Biochemist: The target is an SRPBCC domain-containing protein from Echinicola: MTSIEHLNPIKASKETVYQALISQEGLGKVWTPKLSVRPEVGAINEFDFDEGYITKMKVLELKDNERVFWECVDSDEEWIGTKISFELIEKDGITDVVLKHYDWRELTDFYRFCNYHWAMFLKRLKEYCEGK

The starting binder is a nanobody, numbered sequentially along its chain: QVQLVESGGGLVQAGDSLRLACAASGITFSRYIMGWFRQAPGKEREYIARIRGKDGKAYYADSVKGRYTISRDNAKNTAYLQMNSLKPEDTANYYCAAIFFLFNPEEEEYYMYWGQGTQVTVSS

Predicted starting complex, target first:
Amino acid sequence: MTSIEHLNPIKASKETVYQALISQEGLGKVWTPKLSVRPEVGAINEFDFDEGYITKMKVLELKDNERVFWECVDSDEEWIGTKISFELIEKDGITDVVLKHYDWRELTDFYRFCNYHWAMFLKRLKEYCEGK
Amino acid sequence: QVQLVESGGGLVQAGDSLRLACAASGITFSRYIMGWFRQAPGKEREYIARIRGKDGKAYYADSVKGRYTISRDNAKNTAYLQMNSLKPEDTANYYCAAIFFLFNPEEEEYYMYWGQGTQVTVSS
């Protein structure tokens, strides 16, 4: 099994970045505007990317201002059972976001596409958190 | 090697119909949303239609709704755009493109693969 991994520094507090990653407003601006999100361990968050094509993420862990951890429980078959984590490390007004999307079963074109699009996600997260 | 190749463009009169085809190779075609975009002279490229791979559900921009029909034949790895009641303002270079379902299918920046385009010119 393999992983997609990114590190992206954001000029914002870890509190700001964390709130963007757990909230309806933040994920709505950064990922998809059609979603249902609750910041509770055990919640099933839903992300609609194309008129009812829903990706479902179970919240496995929330460490306030430090960690967001999901498992994909419904989506494209290559995503089901994979895990996504965001680790937040703040130093001197800059928050390093470490994204991992792991438990991929195969290195496919879809995996390579997701590697690129996770970088775009992090760019949008940076812009959102920095007020751009 | 992924390729999308458009065909079926040409010069037609206002009121005519045309059918564009987009032949795909090098992908698992049924997993992709296929989209059509167009770029009129001096304008930015605009989204016009898309069709989902799995259930074949189709969506249209307001500018073409009711006049254009998108379809796909997964056995032939081909998407089609039937354009009816053509108007001079439909004159454009028409592009097909492919995207996975995980991103906004109306935004061209998210499309992974693009054809080279086929020109449609509608004279009055």
């Amino acid at each position: 099994m393999t992983s997609i991994e990114h590190l992206n520094p954001i000029k914002a507090s870890k509190e700001t970045v964390y709130q963007a990653l757990i909230s309806q407003e933040g994920l709505g601006k950064v990922w998809t505007p059609k979603l249902s999100v609750r910041p509770e361990v055990g919640a099933i968050n839903e992300f609609d990317f194309d008129e009812g094509y829903i990706t479902k993420m179970k919240v496995l862990e929330l460490k306030d201002n430090e960690r967001v951890f999901w498992e994909c429980v419904d989506s494209d078959e290559e995503w089901i059972g994979t895990k996504i984590s965001f680790e937040l490390i703040e130093k001197d007004g800059i928050t390093d976001v470490v994204l991992k999307h792991y438990d991929w079963r195969e290195l496919t074109d879809f995996y390579r596409f997701c590697n690129y699009h996770w970088a775009m996600f992090l760019k949008r997260l940076k812009e959102y958190c920095e007020g751009k | 090697q992924v390729q999308l190749v458009e065909s079926g463009g040409g010069l037609v009169q206002a009121g005519d119909s045309l059918r564009l085809a987009c032949a795909a190779s090098g992908i698992t075609f049924s997993r992709y949303i296929m989209g059509w975009f167009r770029q009129a002279p001096g304008k930015e490229r605009e989204y016009i239609a898309r069709i989902r791979g799995k259930d074949g559900k189709a969506y249209y921009a307001d500018s073409v709704k009711g006049r254009y029909t998108i379809s796909r034949d997964n056995a032939k790895n081909t998407a089609y755009l039937q354009m009816n009641s053509l108007k001079p303002e439909d004159t454009a270079n028409y592009y097909c493109a492919a995207i996975f379902f995980l991103f906004n299918p109306e935004e061209e920046e998210y499309y992974m693969y693009w054809g080279q385009g086929t020109q449609v010119t509608v004279s009055s």

How does it sit?

Structural biologist: All structures and outcomes here are computed, not measured. The binder's CDR3 lays Phe100 through Phe103 against a largely aromatic surface, including the target's Phe49, Tyr53, Trp79, Phe110 and His117. From CDR1, Arg31 forms salt bridges with the target's Asp76 and Glu78. From CDR2, Arg50 and Arg52 hold the target's acidic loop at Asp50 and Glu51.

Biochemist: The first trial is Y59H+F101L+L102P. What do the original residues touch?

Structural biologist: Tyr59 in CDR2 rests on the target's Glu51, Phe101 on its Tyr53 and Asp76, and Leu102 on its Phe49, Trp79 and Phe110. Predicted binding is essentially unchanged, so the starting design remains the current lead. His59 and Leu101 only graze the target, while Pro102 keeps Phe49 and Trp79. The binder's Lys57 now meets Glu51, perhaps offsetting the losses.

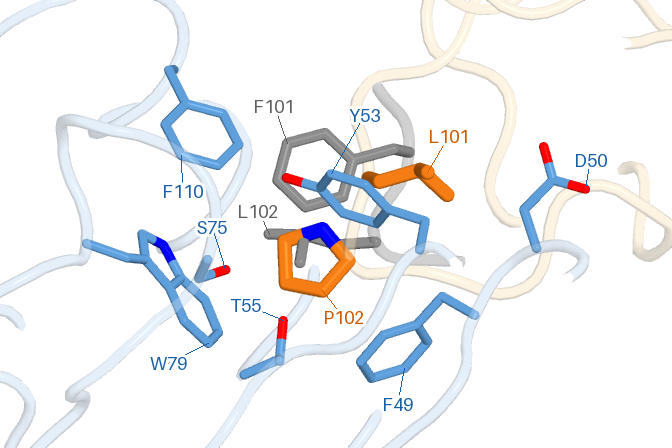
L102P and F101L near the target's Phe49, Tyr53, Trp79 and Phe110, with old side chains gray, new ones orange and target residues blue. Throughout, dashed lines are the polar contacts of just the one model drawn; some don't hold up in repeat predictions, and the text doesn't count them.

Biochemist: What about R31L+Y113K?

Structural biologist: Arg31 pairs with the target's Asp76 and Glu78, and Tyr113 in CDR3 brushes its Asp109. The combination is expected to reduce affinity and is dropped. No reliable binding geometry emerges. Losing a positive charge beside acidic residues is a plausible cause, but the mutations can't be separated.

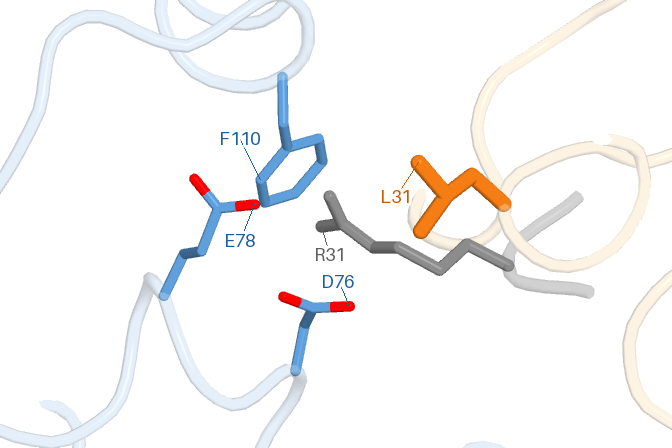
R31L beside the target's Asp76, Glu78 and Phe110.

Biochemist: And F101W+N104H, both in CDR3?

Structural biologist: Phe101 lies against the target's Tyr53 and Asp76, while Asn104 hardly reaches its Phe49. This comes out ahead in the prediction and becomes the current lead. Trp101 extends to the target's Ser75, and His104 hydrogen-bonds to the backbone of its Trp31 while contacting Thr32 and Phe49. The binder's Ile33 also meets Tyr53. Either larger side chain may fill unused space.

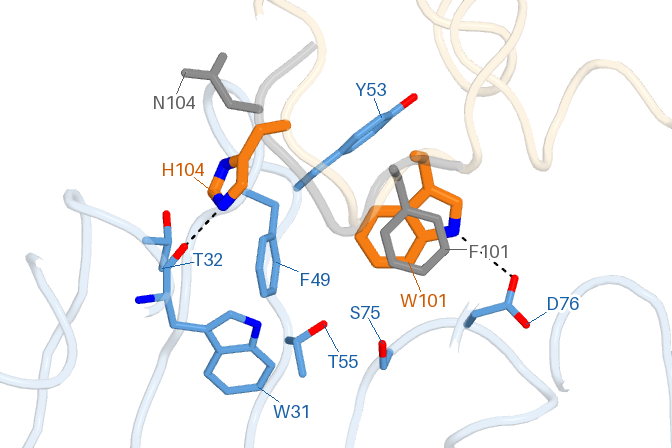
F101W and N104H among the target's Trp31, Thr32, Phe49, Tyr53, Ser75 and Asp76.

Biochemist: What does F100Y do to that design?

Structural biologist: Phe100 sits against the target's helical Phe110. The calculation shows no real preference, so the current lead stands. Tyr100 makes the same contact, apparently without a partner for its hydroxyl, and the binder's Leu102 slips off Phe49.

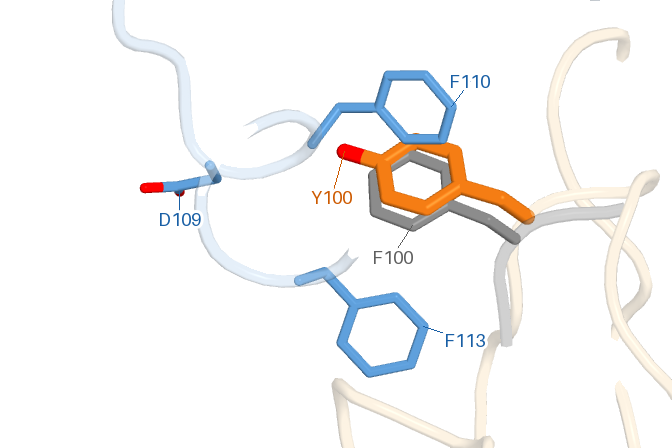
F100Y near the target's Asp109, Phe110 and Phe113.

Biochemist: Next comes W101F+L102P+H104Y.

Structural biologist: Trp101 covers the target's Tyr53, Ser75 and Asp76, Leu102 its Phe49, Asp76, Trp79 and Phe110, and His104 its Trp31, Thr32 and Phe49. The modelled interaction gets stronger, and all three mutations carry forward. Phe101 now reaches Phe49 and Phe110 as well as Tyr53 and Asp76, while Pro102 lies against Phe49, Asp50 and Tyr53. Tyr104 hydrogen-bonds to the target's Val30 backbone and contacts Trp31, His117, Met120 and Arg124. The binder's Lys57 and Tyr59 gain polar links to Glu51. The loop seems to settle differently, though no single mutation can take the credit.

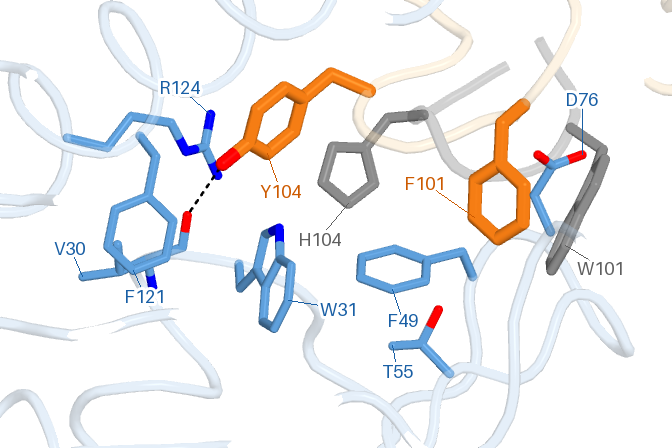
W101F and H104Y with the target's Val30, Trp31, Phe49, Asp76 and Arg124.

Biochemist: How does I33L+R52Y+Y59N fare, over in CDR1 and CDR2?

Structural biologist: Ile33 and Arg52 both lean on the target's Tyr53. Arg52 also hydrogen-bonds to the backbone of Asp50 and Glu51, and Tyr59 contacts those same residues. Predicted binding is much weaker, so the set is discarded. Tyr52 and Asn59 still hydrogen-bond to the acidic loop, but Arg52's backbone bonds and charge are gone, and Leu33 leaves Tyr53. Any of these losses could contribute.

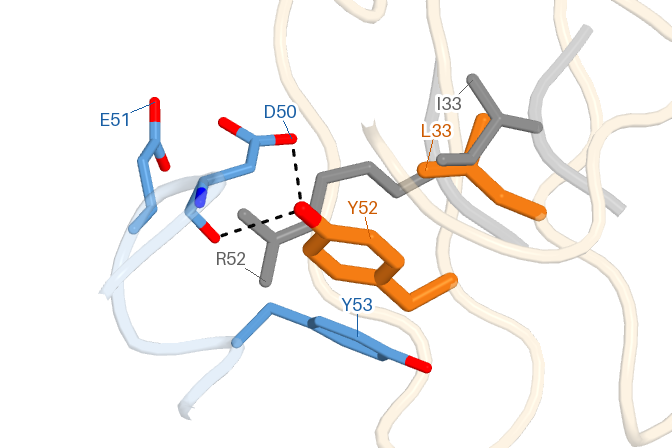
R52Y and I33L beside the target's Asp50, Glu51 and Tyr53.

Biochemist: What happens with P102G?

Structural biologist: Pro102 nestles against the target's Phe49, Asp50 and Tyr53. Glycine is strongly disfavored by the calculation, and proline stays. Gly102 just skims Phe49, the binder's Phe101 loses that residue, and its Lys57 and Tyr59 lose their polar links to Glu51. Glycine removes both a packing surface and a backbone restraint, which probably loosens the loop.

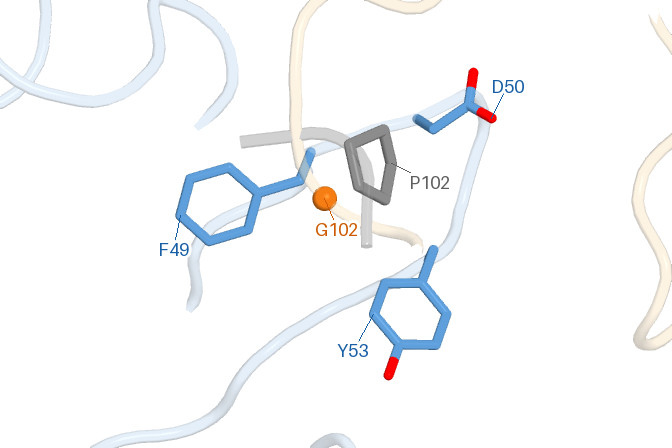
P102G next to the target's Phe49, Asp50 and Tyr53.

Biochemist: And Y111D, farther along CDR3?

Structural biologist: Tyr111 makes only glancing contact with the target's Phe113. The mutation is expected to reduce affinity sharply and is not kept. The complex has no dependable predicted arrangement, and so faint a contact doesn't explain that. The ring may support the binder's own loop, or a new negative charge may suit this acidic target poorly.

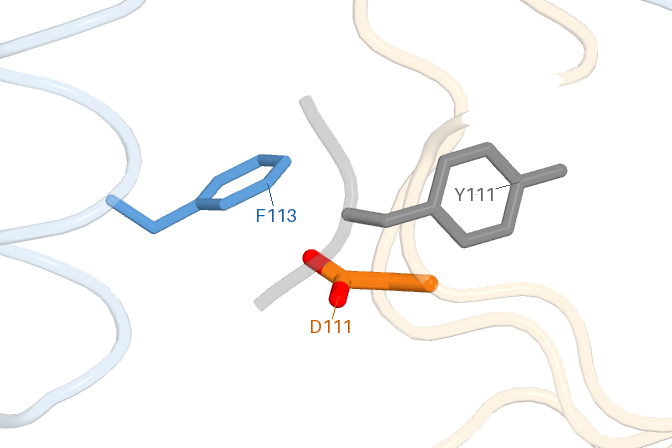
Y111D near the target's Phe113.

Biochemist: What about P102I?

Structural biologist: The proline again starts against the target's Phe49, Asp50 and Tyr53. Isoleucine comes out far behind in the prediction, leaving the current lead in place. Ile102 contacts Trp79 and Phe110 instead, and the binder's Lys57 and Tyr59 let go of the acidic loop. Leucine occupied a similar spot in earlier designs, but this version of CDR3 seems to need more than a hydrophobic side chain there.

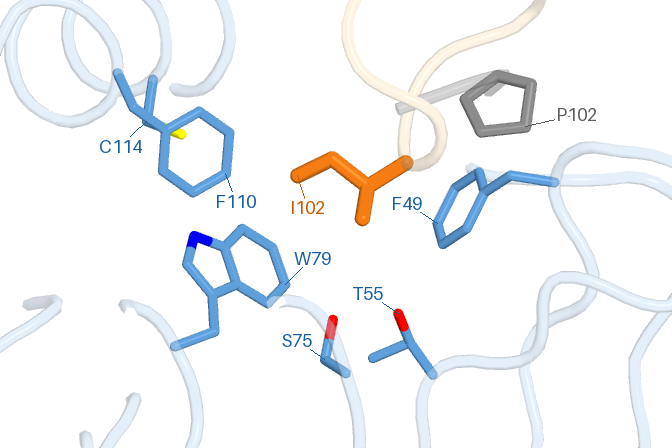
P102I, with the old binder laid onto the new pose, near the target's Phe49, Trp79 and Phe110.

Biochemist: Now F100Y appears again, on the current lead.

Structural biologist: Here Phe100 has no consistent contact with the target. Tyrosine is favored by the calculation and is kept. Tyr100 hydrogen-bonds to the target's Asp76 and rests against Phe110, and the binder's Glu107 gains a salt bridge to Arg124. The same mutation made no predicted difference earlier, so the intervening CDR3 changes probably bring its hydroxyl within reach of Asp76.

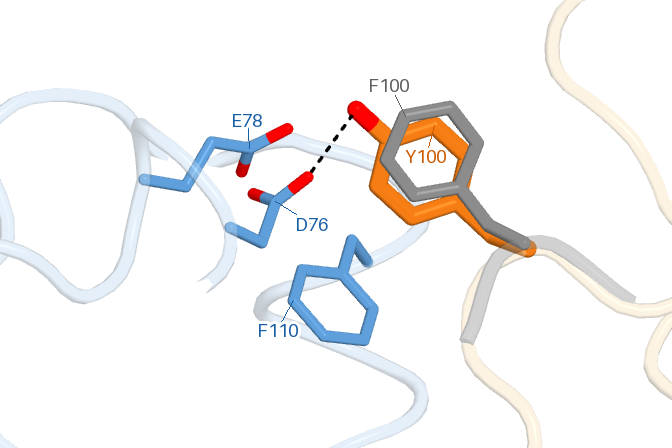
F100Y with the target's Asp76, Glu78 and Phe110.

Biochemist: What follows from E107S+E109Y, also in CDR3?

Structural biologist: Glu107 makes that salt bridge to the target's Arg124, and Glu109 lightly touches its Phe113, Tyr116 and Met120. The modelled interaction gets much weaker, so both glutamates stay. Ser107 finds no lasting partner, Tyr109 only brushes Tyr116, and the binder's Tyr110 loses Phe113. The missing charge pair is a likely contributor, though this trial doesn't isolate it.

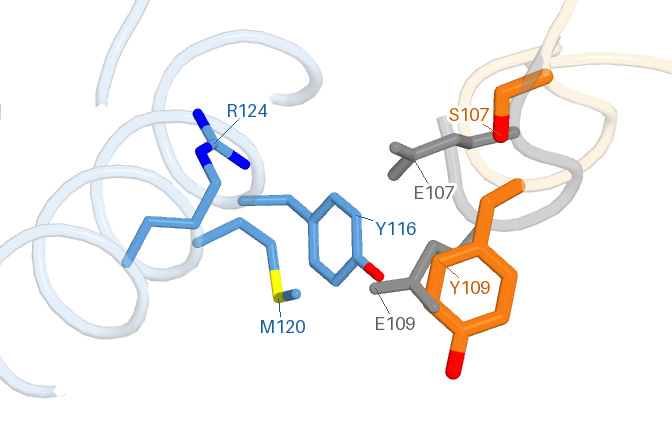
E109Y and E107S beside the target's Tyr116, Met120 and Arg124.

Biochemist: And Y104H?

Structural biologist: Tyr104 hydrogen-bonds to the target's Val30 backbone and lies against Trp31 and Arg124. Histidine is expected to enhance affinity, and this becomes the current lead. Yet His104 loses the hydrogen bond and only grazes Trp31 and Arg124, so the contacts don't account for the gain.

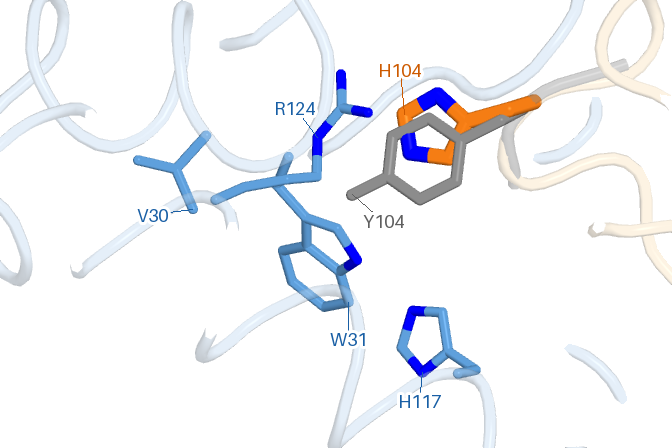
Y104H near the target's Val30, Trp31, His117 and Arg124.

Biochemist: How about Y100L+Y111L?

Structural biologist: Tyr100 engages the target's Asp76 and Phe110, while Tyr111 skims its Phe113. Predicted binding is far weaker, and neither leucine is retained. Leu100 keeps Phe110 but cannot hydrogen-bond to Asp76, and Leu111 settles against Asp109 and Phe113. The binder shifts, breaking the hold of its Arg50 and Arg52 on the target's Asp50. One or both tyrosines may help set its orientation.

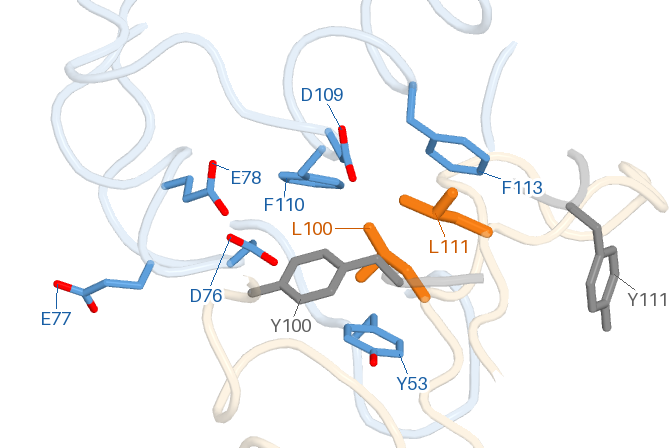
Y100L and Y111L with the target's Asp76, Asp109, Phe110 and Phe113.

Biochemist: What does R50K do in CDR2?

Structural biologist: The binder's Arg50 forms a salt bridge with the target's Asp50. Lysine falls far behind in the prediction, so arginine remains. Lys50 keeps the bridge, but the binder's Pro105 loses Asp50 and its Tyr110 loses Met120, while new contacts appear on the target's Phe110 and Phe113. Charge alone seems insufficient; arginine's broad, flat tip may also help position CDR3.

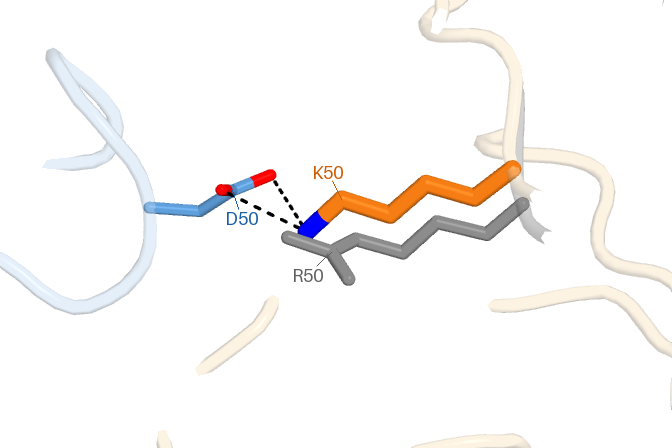
R50K facing the target's Asp50.

Biochemist: And P102Y?

Structural biologist: In the current lead, Pro102 rests on the target's Asp50 and Tyr53. The calculation heavily disfavors tyrosine, and it is set aside. Tyr102 touches the same residues, but the binder's Phe101 loses Phe49, Phe103 loses Trp79, and Lys54 loses its bond to the Gly52 backbone. Together with glycine and isoleucine, this suggests that proline's backbone constraint keeps its neighbors in place.

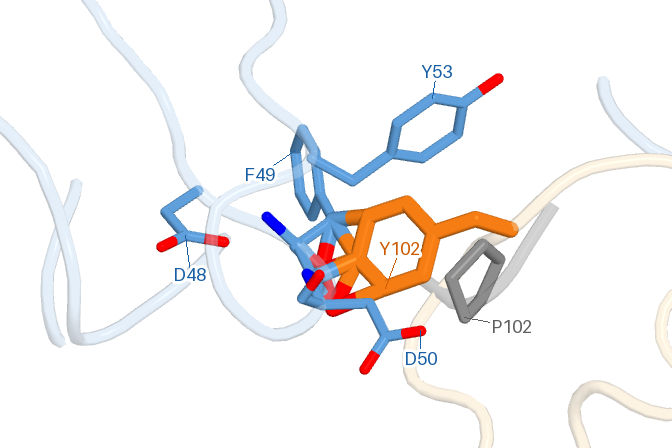
P102Y beside the target's Asp48, Phe49, Asp50 and Tyr53.

Biochemist: Which design is best overall?

Structural biologist: The one carrying F100Y+L102P+N104H relative to the start. Its predicted binding is far stronger, and its interface is modelled with confidence: QVQLVESGGGLVQAGDSLRLACAASGITFSRYIMGWFRQAPGKEREYIARIRGKDGKAYYADSVKGRYTISRDNAKNTAYLQMNSLKPEDTANYYCAAIYFPFHPEEEEYYMYWGQGTQVTVSS

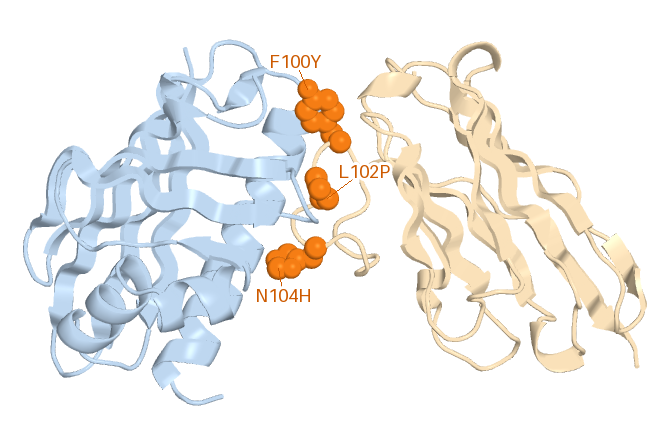
The whole final complex, with the target pale blue, the binder pale orange and side chains that differ from the start as orange spheres.

Biochemist: So what does this target want from a binder?

Structural biologist: The predictions favor an aromatic CDR3 core with a proline inside it. Tyr100 offers a ring to the target's Phe110 and a hydroxyl to Asp76. Phe101 and Phe103 cover the surface around its Phe49, Tyr53, Trp79 and His117, and Pro102 probably holds them in position. Farther along, the binder's Tyr110 and Met112 lie on the helix bearing Phe113. At 104, histidine is preferred to tyrosine for reasons the contacts leave open.

Around that core, the predictions favor complementary charges: arginines at binder positions 31, 50 and 52 facing the target's acidic patches, and Glu107 facing its Arg124. Only Arg50 is changed alone, so the case for the others is less direct. They argue against lysine at 50, aspartate at 111, and glycine, isoleucine or tyrosine in place of Pro102, as well as combinations that strip away those charges or the tyrosines at 100 and 111.